Computed binding predictions for nanobody variants against a DUF4440 domain-containing protein

The target was a DUF4440 domain-containing protein from Aspergillaceae.

Target sequence: MEITEIRTCETKAWNALTQSGEALIPLLAKDCVMVFQGGMMLANESLLQVLSSDAFQPWSKYTITNDQVLPIDSNGSCALIVYKVSAERGKGDGEENVVFTALCSSIWRSYESNMGLKNWEMVSHQQTPV
Starting nanobody, numbered sequentially along the chain: QVQLVESGGGLVQPGGSLRLSCAASGINGHILIMGWYRQAPGKQRELVARSASDGTTEYADSVKGRFTISRDNDKSTVYLQMNSLKPEDTAVYYCNINAFDFDGQEFIESWGQGTQVTVSS

Here is the predicted structure of the unmutated complex.
């Protein structure tokens, strides 16, 4: 498992969120759980319904900093990434975007594709706004 | 603006039944949890029952077997069927929701005004 593989996975997830919530879905494990401030958790059907909604507002841009990748298992099949994100989206009136800053973590798990190639899926994501 | 409208409270004799209803409106979002809490005079607010959108439910031990929570997701409405009521069930019952709000794109919690349930002979 290369550290740059996991950084690429997390970047793909945030790039998807600049397009739509639905664009994130193919990167998620079927058992993916996302945890947010206020004791809120999205999983299963609720996670899919939120991400696939036409009302979901994509980010216009983001920046990931201070990332650290930690292998979880000895086989390199599972890894934790921890980082800080700063993300923005428009409110429509032009002058000020909504700015979101958070400490985040994600867990990525490898699997074999139909062609026998190693791929990664997100199993968990957590955000702590700052 | 989210509005929670509770109904069904009242005065009932021990052993009686009541059905509480709470309808949520004004939310552009996905409601994850709907539930009922209660607060008796001089006590802390406590969970009575809650229902998650995946169908899982949780009950306080003191009401298990007597109360049943149900929800109608199409009407954004949660119900609490209260059977075999006891004087210790006397409290103000509050509806609560937790939802993902698309307008602010954030999780929100909202509470009803409360409905009084009084169990007395």
């Amino acid at each position: 498992m290369e550290i740059t593989e996991i950084r690429t996975c997390e970047t793909k997830a945030w790039n998807a969120l600049t397009q739509s919530g639905e664009a994130l879905i193919p990167l998620l494990a079927k058992d993916c759980v996302m945890v947010f401030q206020g004791g809120m958790m999205l999983a299963n059907e609720s996670l899919l319904q939120v991400l696939s909604s036409d009302a979901f507002q994509p980010w216009s841009k983001y920046t990931i900093t201070n990332d650290q990748v930690l292998p979880i298992d000895s086989n390199g099949s599972c890894a934790l990434i921890v980082y800080k994100v700063s993300a923005e989206r428009g409110k429509g009136d032009g002058e000020e975007n909504v700015v979101f800053t958070a400490l985040c973590s994600s867990i990525w798990r490898s699997y074999e594709s139909n062609m026998g190639l190693k791929n990664w899926e997100m199993v968990s994501h957590q955000q702590t706004p700052v | 603006q989210v509005q929670l409208v509770e109904s069904g409270g009242g005065l009932v004799q021990p052993g009686g039944s009541l059905r509480l209803s709470c309808a949520a409106s004004g939310i552009n979002g996905h409601i994850l949890i709907m539930g009922w809490y209660r607060q008796a005079p001089g006590k802390q607010r406590e969970l009575v029952a809650r229902s998650a959108s995946d169908g899982t439910t949780e009950y306080a031990d003191s009401v298990k077997g007597r109360f049943t929570i149900s929800r109608d997701n199409d009407k954004s409405t949660v119900y609490l069927q209260m059977n075999s009521l006891k004087p210790e069930d006397t409290a103000v019952y509050y509806c609560n929701i937790n939802a993902f709000d698309f307008d602010g794109q954030e999780f929100i919690e909202s509470w009803g005004q409360g409905t009084q349930v009084t169990v007395s002979s």

Every verdict on binding given here is a prediction that rests on a modelled interface; structures and outcomes alike were computed, and none was measured.

If Asn28→Lys, Phe102→Tyr and Asp103→Leu were made together in the starting nanobody, binding to the target would probably be compromised. Asn28, in CDR1, had only grazed target Ala55. In CDR3, Phe102 had lain against target Val50, Ser53, Ala55 and Phe56, and the backbones of Phe102 and Asp103 had both hydrogen-bonded to target Gln57. The model could not place the variant reliably, so the contacts do not show which edit did the harm. The starting design remained the parent.

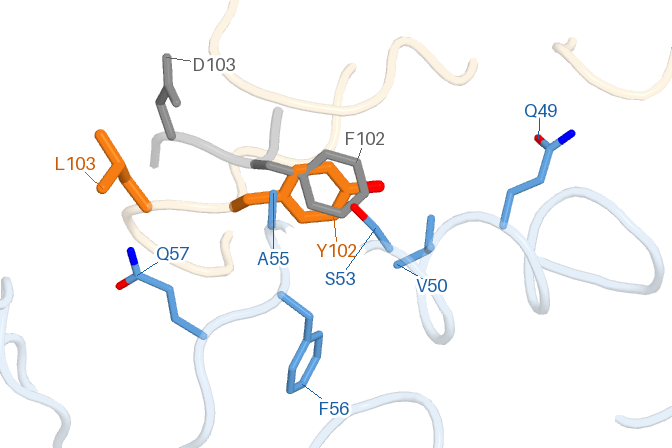
Phe102→Tyr and Asp103→Leu near target Val50, Phe56 and Gln57, with the old side chains gray, the new ones orange and the target's residues blue. Only one of the repeated predictions is pictured each time, with dashes for its possible hydrogen bonds; the text counts only contacts that most of the models share.

The call for the next candidate, Phe107→Tyr, was that predicted binding was down. Phe107, in CDR3, had packed against target Phe36, Met40 and Leu42, a largely apolar loop surface. The added hydroxyl was perhaps unwelcome there, though no dependable pose was obtained to confirm it. The parent was unchanged.

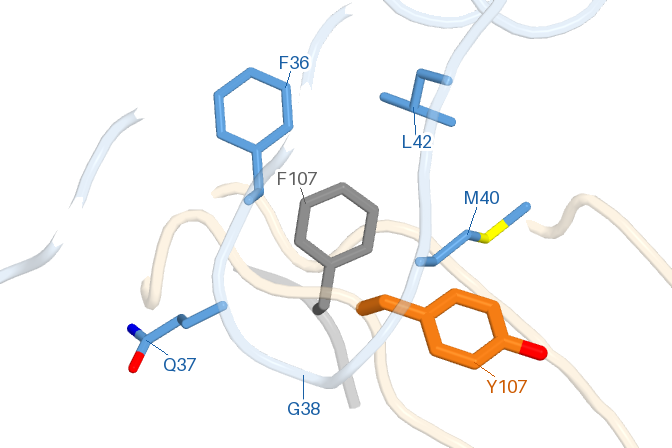
Phe107→Tyr beside target Phe36, Met40 and Leu42.

The variant combining His30→Thr, Leu32→Met and Gly104→Trp was annotated, by prediction, as affinity-lowering. In CDR1, His30 had hydrogen-bonded to target Ser46 and Gln49 and also touched Val50, while Leu32 had covered target Met40 and Leu42. In CDR3, the backbone of Gly104 had hydrogen-bonded to target Arg89. Threonine is smaller than histidine and tryptophan far larger than glycine, but the three effects cannot be separated. The parent was kept.

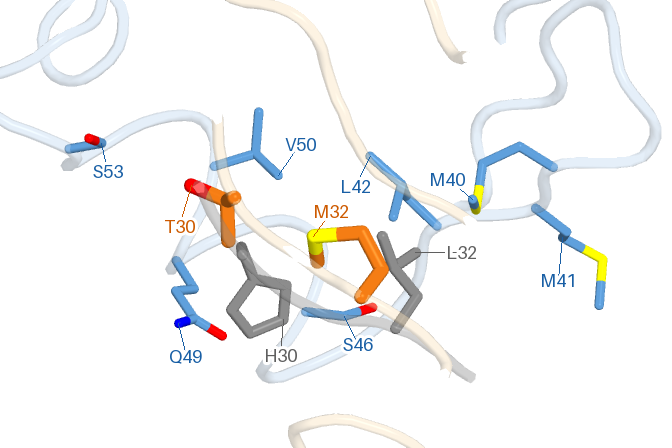
Leu32→Met and His30→Thr near target Met40, Leu42, Ser46 and Gln49.

The model estimated that Gly104→Ala, made alone, diminished binding. The parent's glycine had offered target Arg89 a backbone hydrogen bond and had no side chain to accommodate. Even a methyl group may therefore have been too much at this point of CDR3, although the variant's own contacts could not be resolved. The parent stood.

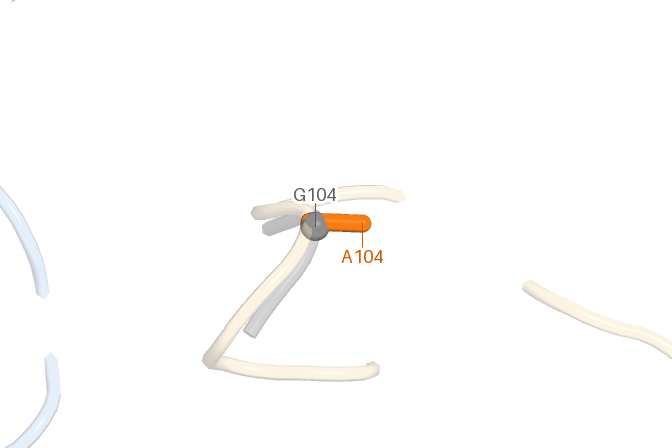
Gly104→Ala, with no target residue close enough to be drawn.

A change was then made to the parent's CDR3, Phe100→Tyr, and the predicted outcome for binding was a decline. Phe100 had rested against target Val50, an aliphatic residue on a helix. A plausible reason is that tyrosine brought a polar group to an apolar contact, but the new arrangement was not modelled with confidence. The edit was not carried forward.

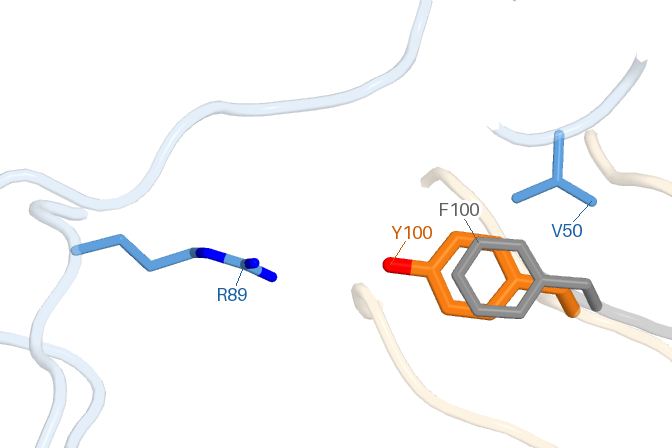
Phe100→Tyr near target Val50 and Arg89.

Next to the parent, the Leu32→Phe variant was predicted to bind the target worse. Leu32, in CDR1, had filled the space against target Met40 and Leu42. Phenylalanine is also apolar, so bulk rather than polarity may have been the difficulty; the uncertain pose leaves this open. The parent kept its leucine.

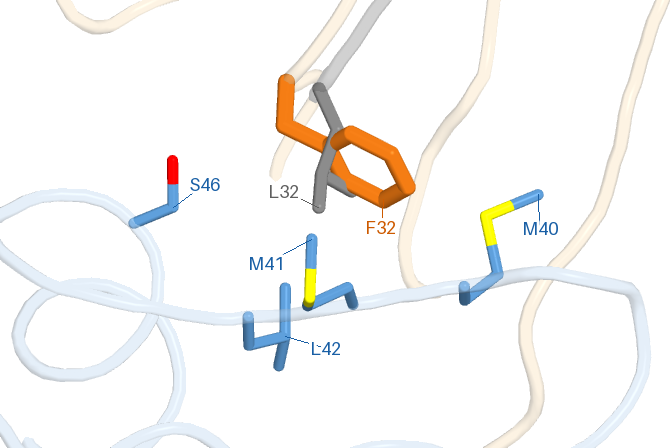
Leu32→Phe near target Met40, Leu42 and Ser46.

If Asp103→Ala were made in the same parent, binding would probably be compromised. The only listed contact of Asp103 had been a hydrogen bond from its backbone to target Gln57, which does not depend directly on the side chain. The contacts therefore do not explain the loss, and the model gave no trustworthy new ones. Asp103 was retained.

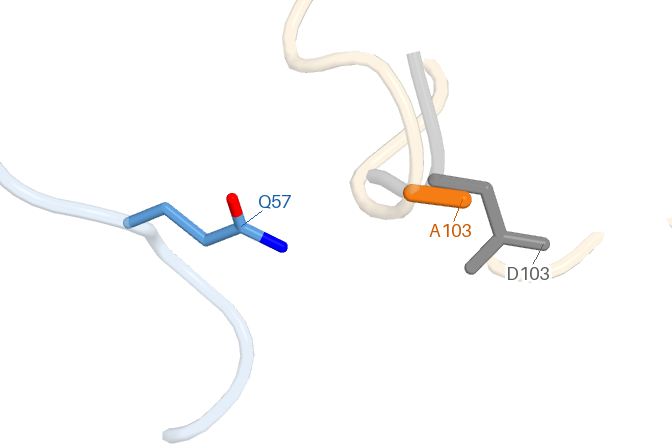
Asp103→Ala near target Gln57.

For Phe102→Ser, Asp103→Lys and Phe107→Leu, made together, the call was that predicted binding was down. Serine is much smaller and more polar than the phenylalanine that had covered target Val50, Ser53, Ala55 and Phe56, which may have cost apolar contact. The other two edits altered the charge at 103 and the side chain facing target Phe36, Met40 and Leu42, so the blame cannot be assigned. The parent was unchanged.

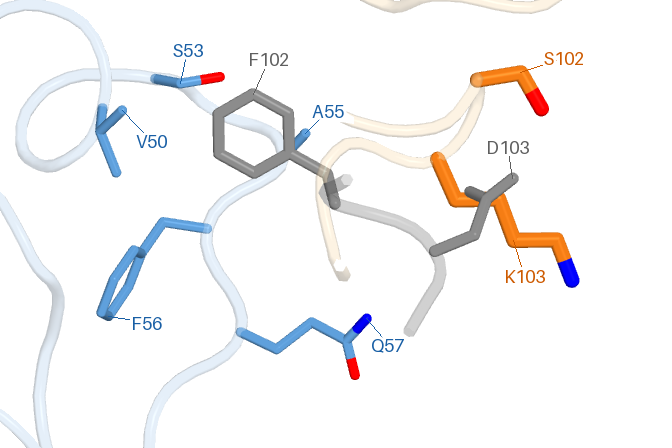
Phe102→Ser and Asp103→Lys, laid onto the earlier design's pose, near target Val50, Phe56 and Gln57.

The variant with Leu32→Asp, Phe102→Ile and Phe107→Leu was annotated as affinity-lowering, again by prediction. Aspartate would have set a negative charge against target Met40 and Leu42, where the parent's leucine had packed, and this probably suited the site poorly. Isoleucine also replaced the aromatic ring at 102, and leucine the one at 107; with no reliable pose, their shares are unknown. The parent remained.

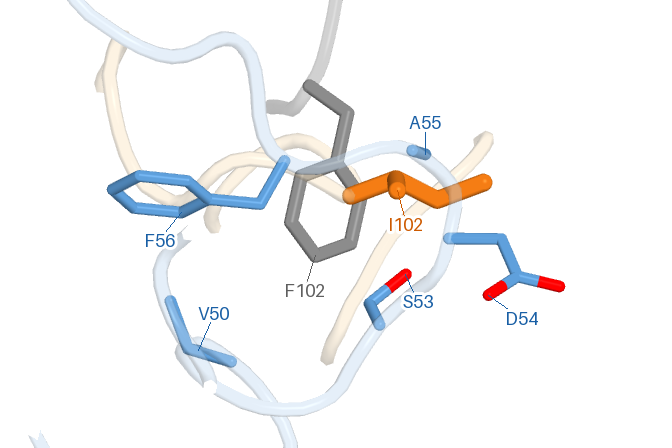
Phe102→Ile, laid onto the earlier design's pose, near target Val50, Ala55 and Phe56.

The model estimated that Phe107→Ile boosted binding by a large margin. The parent's ring had packed on target Phe36, Met40 and Leu42; isoleucine kept the latter two, added Gly38, and formed a backbone-to-backbone hydrogen bond with target Gln37. The binder also shifted, so that Ile33 reached target Met40 while His30 lost its contacts with Ser46. A smaller, still apolar side chain may have allowed this closer fit. The variant became the new parent.

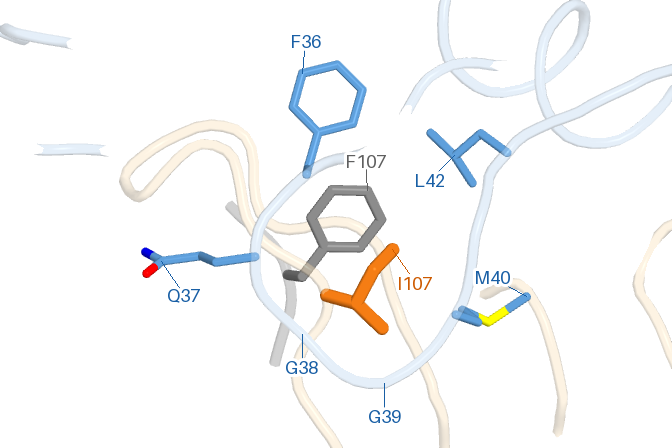
Phe107→Ile near target Gln37, Gly38, Met40 and Leu42.

To this new parent a further change was made, Glu106→Arg in CDR3, and the predicted outcome for binding was an improvement. Glu106 had both hydrogen-bonded to and packed on target Gln37; arginine kept only the packing. The edit reversed the charge, but the listed contacts do not account for the gain. Arg106 was carried forward with Ile107.

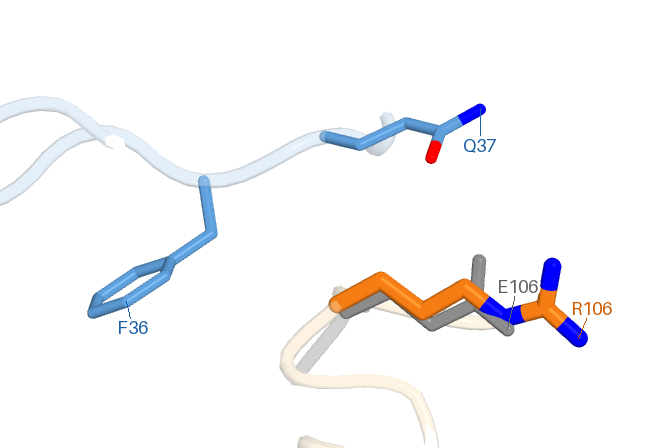
Glu106→Arg near target Phe36 and Gln37.

Next to this parent, the Asp103→Thr variant was predicted to bind the target about equally well. In the shifted pose Asp103 had only skimmed target Arg89, and threonine made no lasting contact. With so little at stake there, a small effect is unsurprising. The parent kept its aspartate.

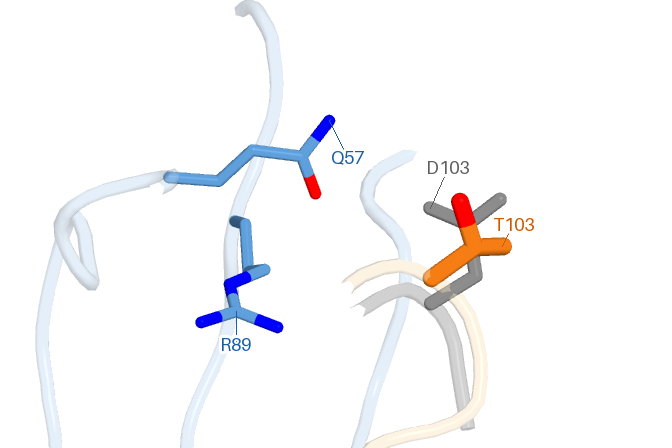
Asp103→Thr near target Gln57 and Arg89.

If Ile33→Leu, Ser53→Asp and Phe102→Glu were made together, binding would probably be severely compromised. Ile33 had touched target Met40, and binder Ser53, in CDR2, had hydrogen-bonded to target Gln49 through both backbone and side chain. Phe102 had packed on target Val50, Ser53, Ala55 and Phe56. A charged glutamate was probably ill suited to that mostly apolar patch, but no firm pose separated the three edits. The parent stayed.

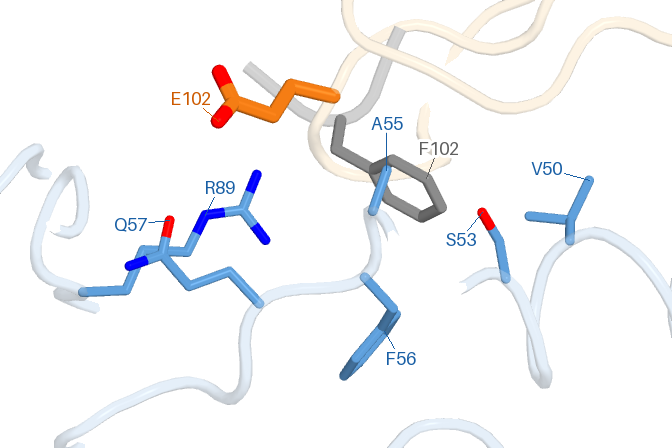
Phe102→Glu, laid onto the earlier design's pose, near target Val50, Ala55, Phe56 and Arg89.

The call for Ile33→Arg, Phe100→Trp and Ile107→Thr, combined, was that predicted binding was far down. Here most contacts survived: Arg33 still touched target Met40, Trp100 still covered Phe36, Leu42 and Val50, and Thr107 even gained hydrogen bonds to the target backbone from Gln37 to Met40. Packing of residue 107 on target Leu42 was lost, as was that of Leu32 on Ser46. These small losses hardly explain so large a drop, though polar side chains at 33 and 107 may have contributed. The parent was retained.

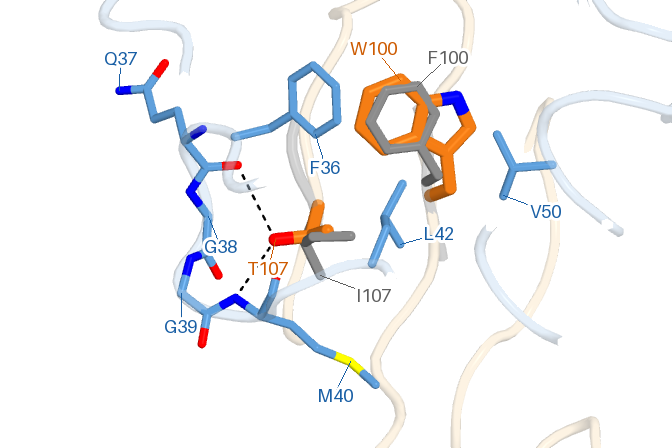
Ile107→Thr and Phe100→Trp near target Phe36, Gln37, Met40, Leu42 and Val50.

The variant carrying His30→Phe, Ile33→Leu and Phe102→Tyr was annotated as affinity-enhancing, by prediction. Phe30 gave up the histidine's hydrogen bond to target Gln49 but packed on Gln49, Val50 and Ser53. Leu33 kept its contact with target Met40. Tyr102 still packed on target Val50, Ala55 and Phe56, and its side chain added a hydrogen bond to the backbone of Val50. That extra bond and the apolar ring at 30 may both have helped, but the edits were not tested apart. All three were carried forward.

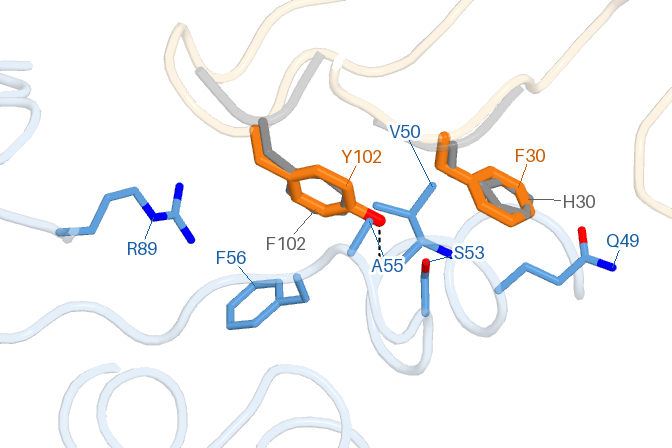
Phe102→Tyr and His30→Phe near target Gln49, Val50, Ala55, Phe56 and Arg89.

This was the best design overall, predicted to bind far better than the starting nanobody. It carried His30→Phe, Ile33→Leu, Phe102→Tyr, Glu106→Arg and Phe107→Ile.

Sequence of the best design: QVQLVESGGGLVQPGGSLRLSCAASGINGFILLMGWYRQAPGKQRELVARSASDGTTEYADSVKGRFTISRDNDKSTVYLQMNSLKPEDTAVYYCNINAFDYDGQRIIESWGQGTQVTVSS

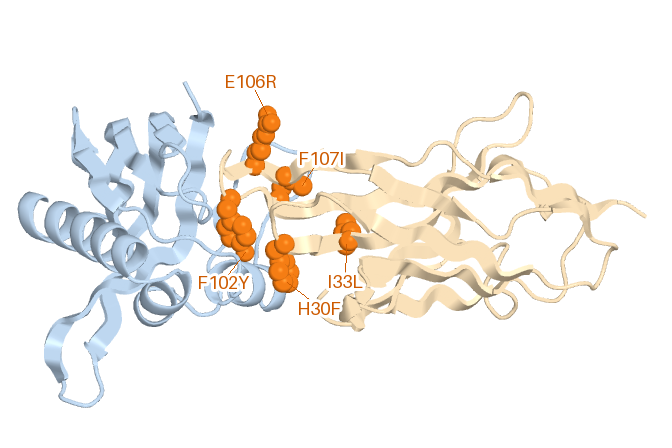
The whole final complex, with the target pale blue, the binder pale orange and the side chains that differ from the start shown as orange spheres.

Taken together, the predictions favor a binder that covers the target's apolar patches closely and keeps polar groups where they find partners. At position 107, isoleucine was the clearest gain; tyrosine was predicted to be worse, and leucine and threonine appeared only in losing combinations. Leu32 is best kept against target Met40 and Leu42, since phenylalanine alone weakened predicted binding. Position 100 favored phenylalanine over tyrosine, with tryptophan unresolved. Position 102 seems to want an aromatic ring: tyrosine appeared in both a losing and a winning set, whereas serine, isoleucine and glutamate appeared only in losing ones. Phenylalanine at 30 and leucine at 33 are promising but unproven singly, and leucine at 33 also featured in a poor combination. Gly104 should be left without a side chain, and binder Ser53 is worth keeping for its hydrogen bonds to target Gln49. Arginine at 106 was favored for reasons the contacts do not reveal, while Asp103 mattered in the first pose but tolerated threonine after the shift. What to avoid, above all, is charge facing target Met40, Leu42, Val50 or Phe56, though that warning rests on combined edits.